Designing a nanobody against YbeY

The target was the bacterial endoribonuclease YbeY, with this sequence: MSLSITKRTKKPLPRLSFESMKNKVLGKKYNLSLVFSGDTLMKRLNKKYRKKDYAPNVLSFPIDKEEGEIFISTSVAERESKKFAMSYKSFIGYLFIHGMLHLKGHRHGSKMNRMERELLKSFRLS

The starting nanobody, numbered sequentially along its chain as the target is, was: QVQLVETGGGLVQPGGSLRLSCTASGFTSGFGIMTWYRQAPGKQRELVAVINIFFNKTNYTDSVRGRFTISRDNTKNMVYLQMNSLKPEDTAVYYCNVYGSGSWGQGTQVTVSS

In silico complex, binder last:
């Protein structure tokens, strides 16, 4: 399947067009696994693969040129969206876009910043 | 890794003003979310202000709302914190942070004392 979504948390997922967003950014042929998790799994993954001892909000793992995996912490995202006075839905959408751009090989910078801004607008998240 | 350099701190009297500056080197922020935190001696680091260009949002902790203003100069990759009507309880080391970087600089000391 082109997009697989796994929920490993009891928190409700926002109503986002995840498949449309994935197809726009990565293309229809890209096989993406999207996992929504809590702090414990995110912290373990971050420690194992990035050697950092905290729970991040998003992690991206390329598997093949057209296959990858994204993990998003719903609990970190909820806490951080509150701190930033923005909706949970918009923040999850941002994290997903951000993770997908990293899977495409983009790095932080003006180009990635512009792409994120344009994608957020096109999906009416900003 | 991003490197963060905070400047502009100093000693000021109550009611005074300071403008803090933050330069993030090592990469340009791809998130567009920059924050200011502060930490008083013996206390936990607390959020002060947020600027999020992607969502056109700013936010402030209640104790500084109306007195502090966060702003960004995209041409210079800098973030500012204008602090007006300073109070002794604003005394702290102030840190900027690029959202998601995990890195902290040395901060800049702000001391508000008569």
């Amino acid at each position: 399947m082109s997009l697989s979504i796994t929920k490993r948390t009891k928190k409700p997922l926002p109503r986002l067009s995840f498949e449309s967003m994935k197809n726009k950014v990565l293309g229809k042929k890209y096989n993406l696994s999207l996992v929504f998790s809590g702090d414990t799994l995110m912290k373990r993954l971050n420690k194992k693969y990035r050697k950092k001892d905290y729970a991040p909000n998003v992690l991206s793992f390329p598997i093949d040129k057209e296959e990858g995996e994204i993990f998003i912490s719903t609990s970190v995202a909820e806490r951080e969206s509150k701190k930033f006075a923005m909706s949970y839905k918009s923040f999850i959408g941002y994290l997903f876009i951000h993770g997908m751009l990293h899977l495409k090989g983009h790095r932080h910078g003006s180009k990635m910043n512009r792409m994120e801004r344009e994608l957020l607008k096109s999906f009416r998240l900003s | 890794q991003v490197q963060l350099v905070e400047t502009g701190g100093g000693l000021v009297q109550p009611g005074g003003s300071l403008r803090l500056s933050c330069t993030a080197s090592g990469f340009t922020s791809g998130f567009g979310i920059m924050t200011w935190y502060r930490q008083a001696p013996g206390k936990q680091r607390e959020l002060v202000a947020v600027i999020n260009i992607f969502f056109n949002k700013t936010n402030y902790t209640d104790s500084v709302r109306g007195r502090f203003t966060i702003s960004r100069d995209n041409t210079k990759n800098m973030v500012y914190l204008q602090m007006n009507s300073l109070k002794p309880e604003d005394t702290a080391v102030y840190y900027c942070n690029v959202y998601g970087s995990g890195s902290w600089g040395q901060g800049t000391q702000v001391t508000v004392s008569s």

All structures and binding changes described here came from computer prediction, and none was measured in an experiment.

Step 1 was F54Y, in the binder's CDR2, and it was predicted to be neutral. The original Phe54 lay against a helical patch of the target made of Tyr94, Asn113, Glu116, Arg117 and Leu120. Tyrosine kept the ring against most of these and formed hydrogen bonds to Asn113 and Glu116. A polar group gives up bonds to water when it enters an interface, so new hydrogen bonds may only repay that cost. The starting design remained the reference, the best design so far against which each edit was judged.

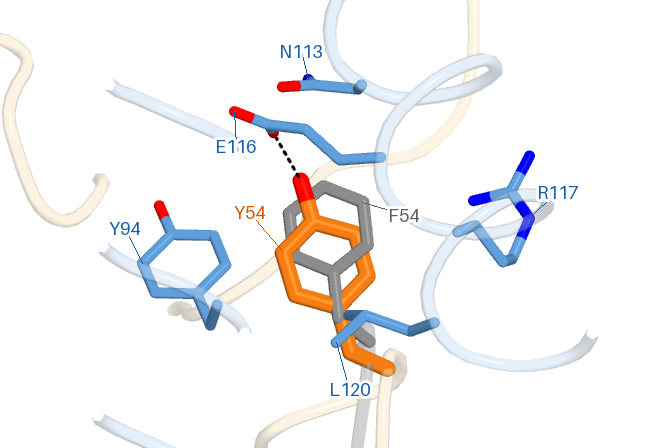
F54Y near target Tyr94, Asn113, Glu116, Arg117 and Leu120, with the old side chain in gray, the new one in orange and the target's residues in blue. Throughout, dashed lines are the polar contacts of just the one model drawn; the description keeps to bonds found in a majority of the models.

Step 2 tried F54H at the same position, and the design ranked lower. The model could no longer place the binder with confidence, so there were no new contacts to compare. Histidine is aromatic, but it is smaller and more polar than phenylalanine, and it probably made a poorer cover for target Tyr94, Leu120 and the hydrocarbon part of Arg117. Phe54 stayed.

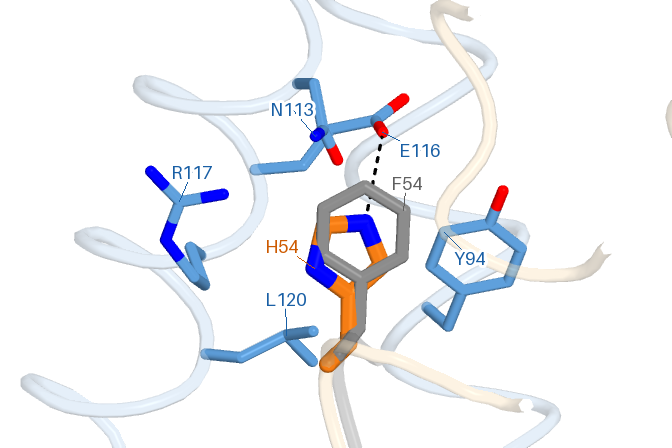
F54H with target Tyr94, Asn113, Glu116, Arg117 and Leu120.

In step 3, the CDR1 edit T28D left computed binding about the same. Binder Thr28 had only grazed target Ser110, whereas aspartate formed a hydrogen bond with it. A carboxylate is a good acceptor for a serine, but at the margin of an interface water can probably serve either partner equally well. The edit was not kept.

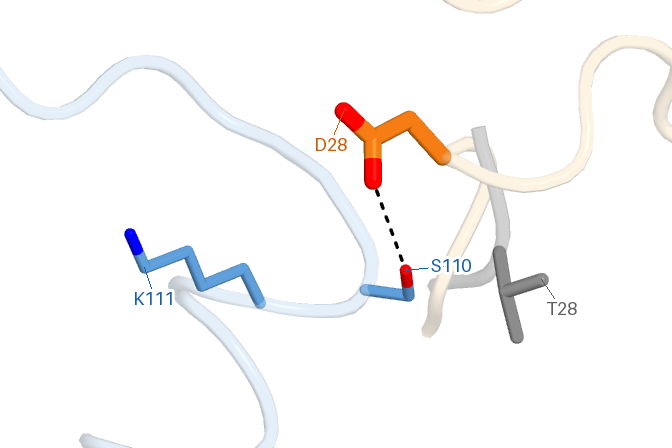
T28D near target Ser110 and Lys111, with the old binder laid onto the new pose.

Step 4 changed the neighboring CDR1 residue with F27Y, and the predicted effect was neutral. Phe27 had rested on His108 in a target loop, while Tyr27 lay against Gly109 and Ser110 instead. The backbone of binder Gly100 also gained a hydrogen bond to His108. This looked like an exchange of comparable contacts along one stretch of the target, and the reference did not change.

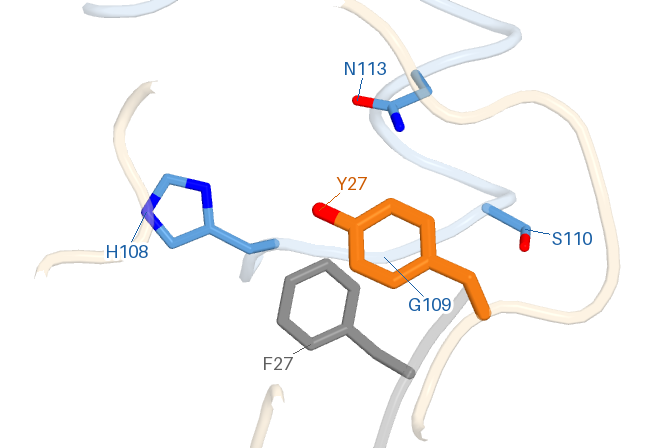
F27Y beside target His108, Gly109, Ser110 and Asn113, with the old binder superimposed on the new pose.

With F54M in step 5, computed binding went down. The contacts of Phe54 with the patch around target Tyr94 and Leu120 gave way to an uncertain placement of the whole binder. Methionine is hydrophobic and fairly large, but it is flexible and has no flat face. Together with the tyrosine and histidine results, this suggested that the patch favors a rigid six-membered ring, and that neither hydrophobicity nor aromaticity suffices alone. The edit was dropped.

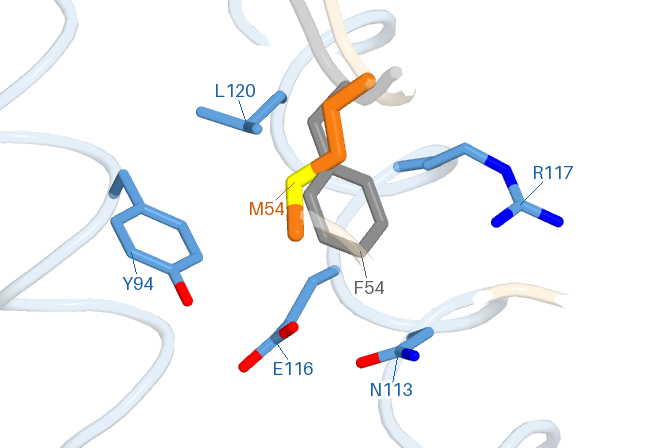
F54M with target Tyr94, Asn113, Glu116, Arg117 and Leu120.

Step 6 made F55V, also in CDR2, and the design ranked higher. Phe55 had reached target Met86, Ser90, Leu120, Leu125 and Ser126, and of these the smaller valine kept just Met86. Elsewhere, the backbone of binder Gly100 gained a hydrogen bond to target His108, although that bond had brought no benefit in step 4. One reading is that the bulky ring crowded this corner, and valine let the binder settle while still offering methionine a nonpolar partner. More contact need not mean a better fit. This design became the reference.

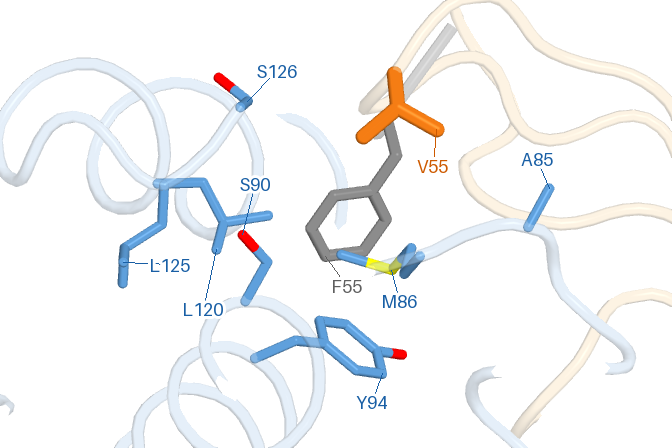
F55V among target Ala85, Met86, Ser90, Tyr94, Leu120, Leu125 and Ser126.

Step 7, F31Y in CDR1, was predicted to be neutral. Phenylalanine and tyrosine both made only marginal contact with target Asn113. The added hydroxyl found no hydrogen-bonding partner on the target and apparently disturbed nothing, so Phe31 remained in the reference.

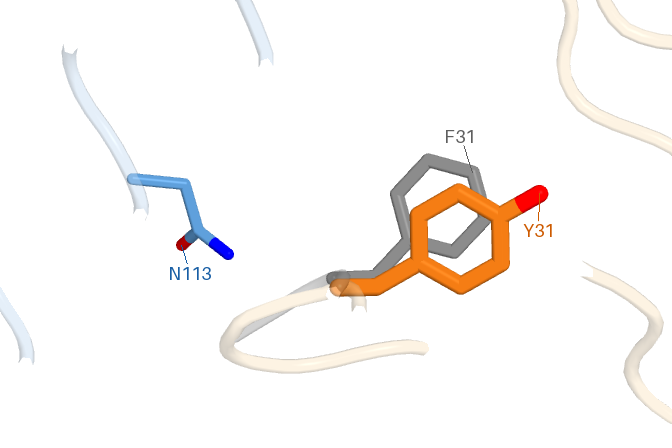
F31Y beside target Asn113.

Step 8 repeated F54Y, now with Val55 next to it, and the ranking held steady. Both rings lay against target Tyr94, Glu116, Arg117 and Leu120, and the tyrosine added a hydrogen bond to Glu116. As in step 1, the shared ring seemed to matter more than the hydroxyl. The edit was not carried forward.

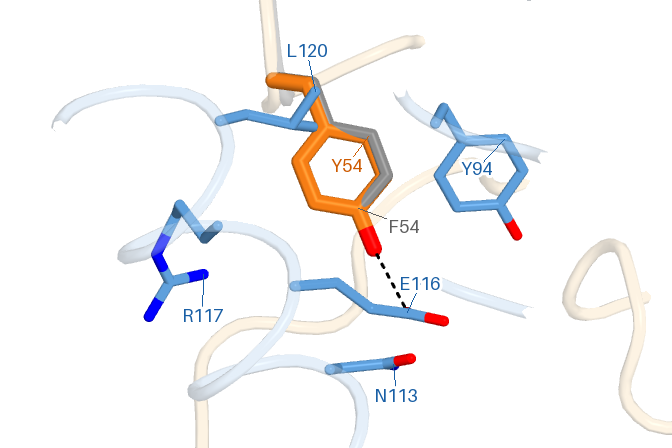
F54Y in the Val55 design, with target Tyr94, Asn113, Glu116, Arg117 and Leu120.

Step 9 combined F27Y in CDR1 with Y99E and G102E in CDR3, and computed binding was essentially unchanged. Binder Tyr99 had formed hydrogen bonds to target Asn57 and Glu80 while nestling against Glu80, Phe84, Phe91 and Tyr94. Glutamate kept the bond to Asn57 and the contact with Phe84, but gave up the other aromatic neighbors and put a negative charge close to Glu80. At position 102, where glycine had made no lasting contact, glutamate formed a salt bridge with target Lys52 and a hydrogen bond to the target's own Tyr54.

Meanwhile, binder Tyr27 lost the contact that Phe27 had made with target Gly109. The hydrogen bonds from binder Asn59 to the backbone of target Lys82 and Lys83 disappeared, as did that from binder Gly100 to His108, while binder Phe54 regained target Asn113. The new salt bridge may have offset the losses, but the separate effects could not be untangled. None of these edits was kept.

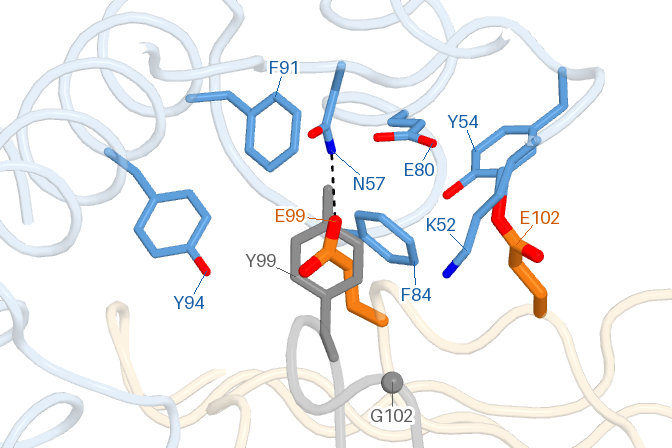
Y99E and G102E with target Lys52, Tyr54, Asn57, Glu80, Phe84, Phe91 and Tyr94.

In step 10, T58N in CDR2 had a neutral predicted effect. Threonine had just brushed target Ala85, and asparagine made no persistent contact with the target. Exchanging small polar residues at such a peripheral position apparently mattered little, and Thr58 stayed.

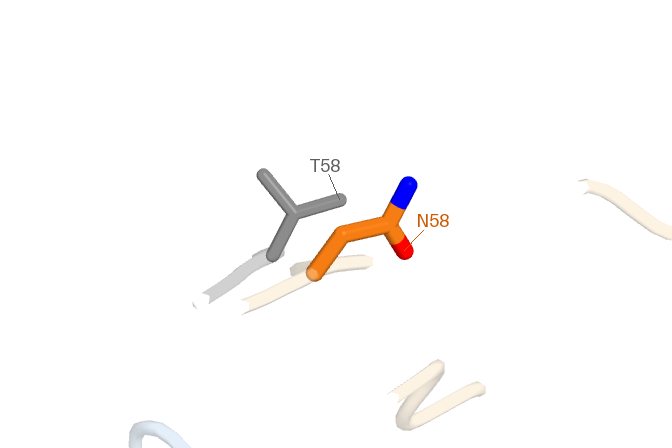
T58N, with no target residue close enough to be drawn.

Step 11 introduced I33H in CDR1, and it was predicted to be strongly deleterious. Binder Ile33 had pressed against Phe84 on a target helix, a residue also contacted by binder Val50 and Tyr99. With histidine there, the model found no reliable arrangement of the complex. The likely reason is that a flat, polar ring could not replace a branched aliphatic side chain in this hydrophobic cluster, where its nitrogens might lack partners. Ile33 was retained.

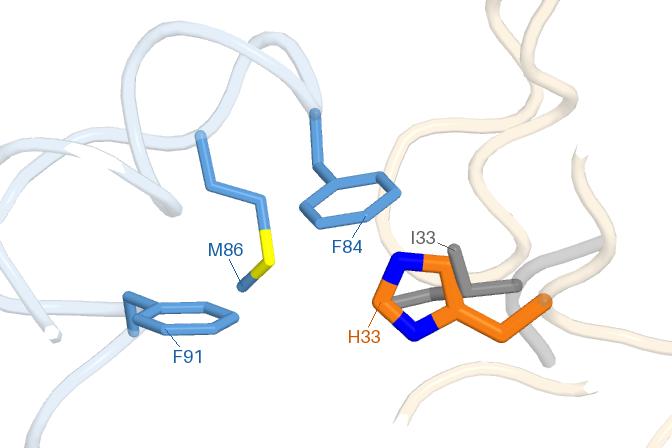
I33H near target Phe84, Met86 and Phe91.

Step 12 was V55A, and computed binding went down sharply. Valine had leaned on target Met86, whereas the alanine design had no dependable pose to inspect. A single methyl group was probably too little to fill the space beside the methionine. Since valine had also outranked phenylalanine, the position seemed to prefer an intermediate size. The reference kept Val55.

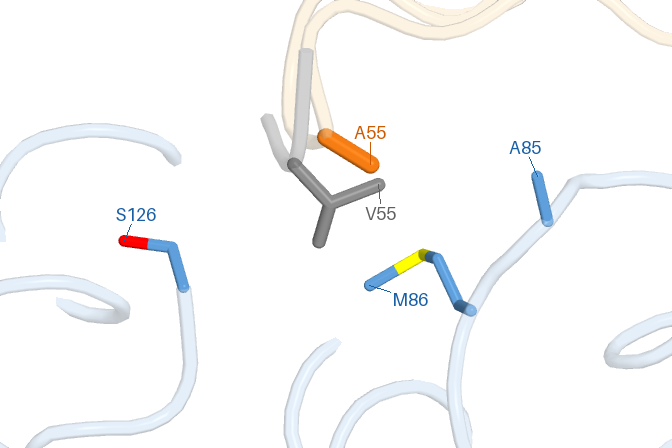
V55A near target Ala85, Met86 and Ser126.

In step 13, the CDR2 edit I53N was predicted to be beneficial. Isoleucine and asparagine each made only glancing contact with target Arg117, so the contacts did not explain the gain. Asparagine is well suited to turns and may have favored the loop shape that presents binder residues 54 and 55, but that is conjecture. The design with Asn53 became the reference.

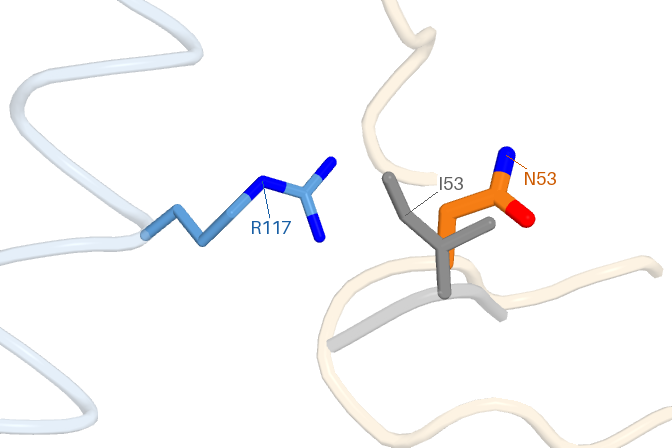
I53N beside target Arg117.

Step 14 brought together T28N and F31Y in CDR1 and F54Y in CDR2, and the predicted effect was positive. In the reference, Thr28 had hydrogen-bonded to target Ser110, including through the backbone, while Asn28 hardly reached it. Phe31 had only skimmed target Asn113, but Tyr31 lay against Arg114 and Arg117. Tyr54 kept the contacts of Phe54 with target Tyr94, Glu116, Arg117 and Leu120, and added hydrogen bonds to Asn113 and Glu116.

Tyrosine suits this kind of polar helical face, because its ring can lie along arginine side chains while its hydroxyl meets polar groups or water. Yet F31Y and F54Y had each been neutral alone in earlier designs, and T28N had not been tried alone. The gain could therefore be assigned only to the combination, in a binder that now had Asn53. All three edits entered the reference.

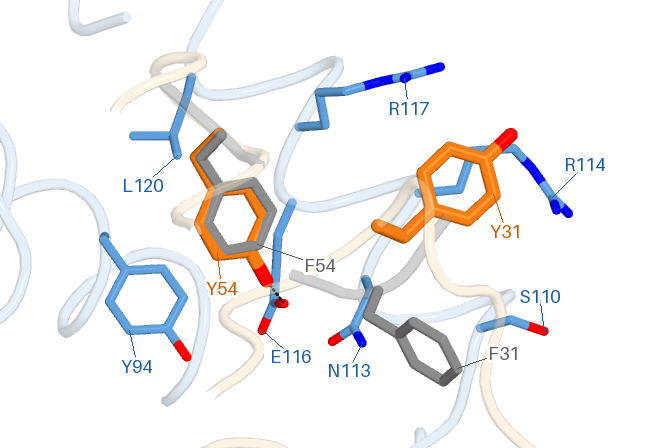
F54Y and F31Y with target Tyr94, Ser110, Asn113, Arg114, Glu116, Arg117 and Leu120.

With Y99S in CDR3, step 15 ranked lower. Serine lost the hydrogen bonds of Tyr99 to target Asn57 and Glu80 and its contact with Phe91, and was left only brushing Phe84 and Tyr94. Binder Phe27 also came away from target His108. Serine has a hydroxyl, but it was presumably too short to reach the polar partners or fill the space between the rings. The glutamate of step 9 had at least reached Asn57 and Phe84, and had come with a possibly compensating edit. Tyr99 stayed.

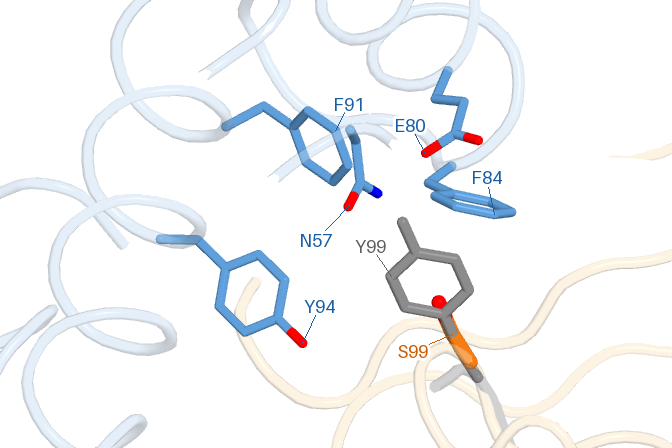
Y99S among target Asn57, Glu80, Phe84, Phe91 and Tyr94.

Step 16 combined M34I in CDR1, K57N in CDR2 and S101T in CDR3, and the set was predicted to be neutral. Neither residue at position 34 engaged the target. Binder Asn57 sat against target Ala85 and hydrogen-bonded to its backbone, where lysine had made only slight contact, and binder Thr101 came just within reach of target His108. However, binder Phe27 lost target His108 and Gly109, and binder Asn52 lost target Met86. Gains and losses may have cancelled, and the reference was unchanged.

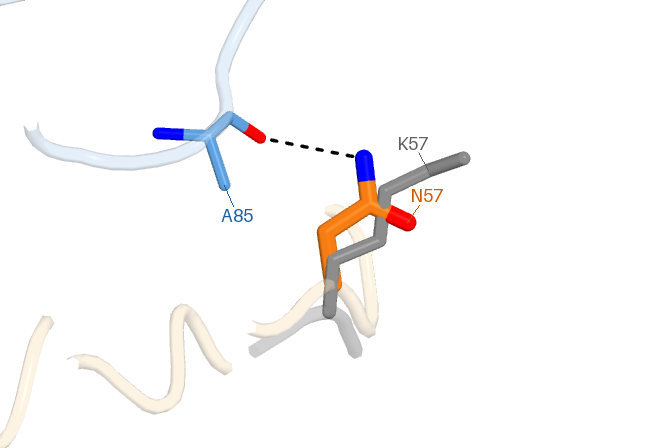
K57N beside target Ala85.

Step 17 restored the starting residue with V55F, and computed binding went down. Valine had been in contact with target Met86 and Ser126, and phenylalanine again extended to Ser90, Leu120 and Leu125 as well. This mirrored step 6 in a different background and strengthened the inference that the ring was too bulky for the best fit. Val55 was kept.

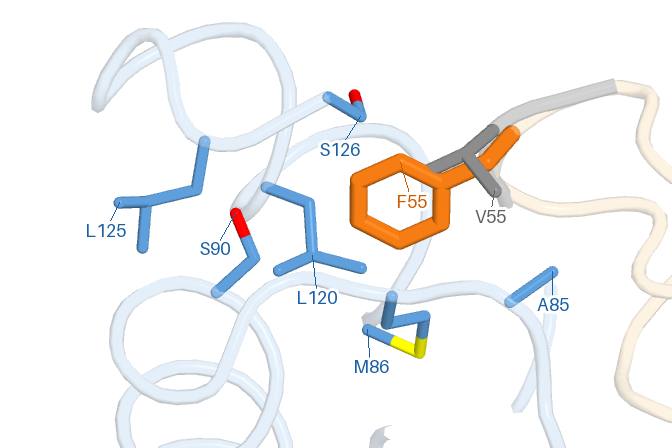
V55F among target Ala85, Met86, Ser90, Leu120, Leu125 and Ser126.

The best design overall came from step 14 and carried T28N, F31Y, I53N, F54Y and F55V. It ranked far higher than the start, and its interface was predicted with confidence. Its sequence was: QVQLVETGGGLVQPGGSLRLSCTASGFNSGYGIMTWYRQAPGKQRELVAVINNYVNKTNYTDSVRGRFTISRDNTKNMVYLQMNSLKPEDTAVYYCNVYGSGSWGQGTQVTVSS

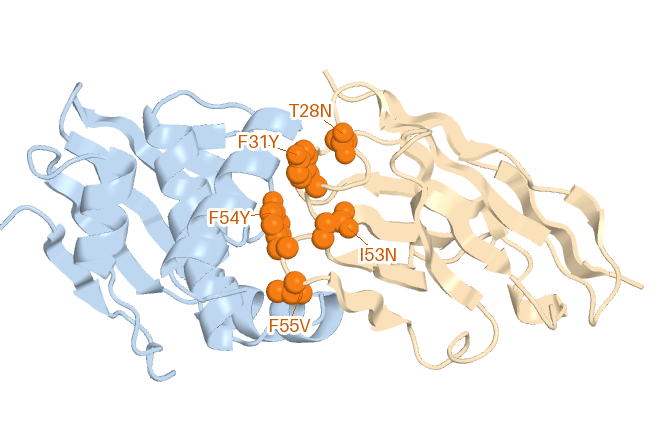
The whole final complex, with the target in pale blue, the binder in pale orange and the side chains that differ from the start as orange spheres.

The predictions favored a binder that surrounded target Phe84 with nonpolar side chains, including Val50 and especially the branched Ile33. They favored tyrosine at binder position 99, where it could lie among target Phe84, Phe91 and Tyr94 and still reach Asn57 and Glu80. Position 54 needed phenylalanine or tyrosine against target Tyr94, Arg117 and Leu120, and position 55 did best with the moderately sized valine beside Met86. Asparagine was preferred to isoleucine at 53, and Tyr31 along target Arg114 and Arg117 was favored as part of a combination with Asn28 and Tyr54.

Around this core, the modelled interface placed binder Phe27 and Gly100 at target His108 and binder Leu47 on Lys83, with binder Gly26, Asn52 and Asn59 bonding to the target's backbone. The predictions argued against histidine at 33, histidine or methionine at 54, alanine or phenylalanine at 55, and serine at 99. They gave little reward for an extra hydrogen bond alone, and mainly favored side chains of the right size and shape for the target's nonpolar patches.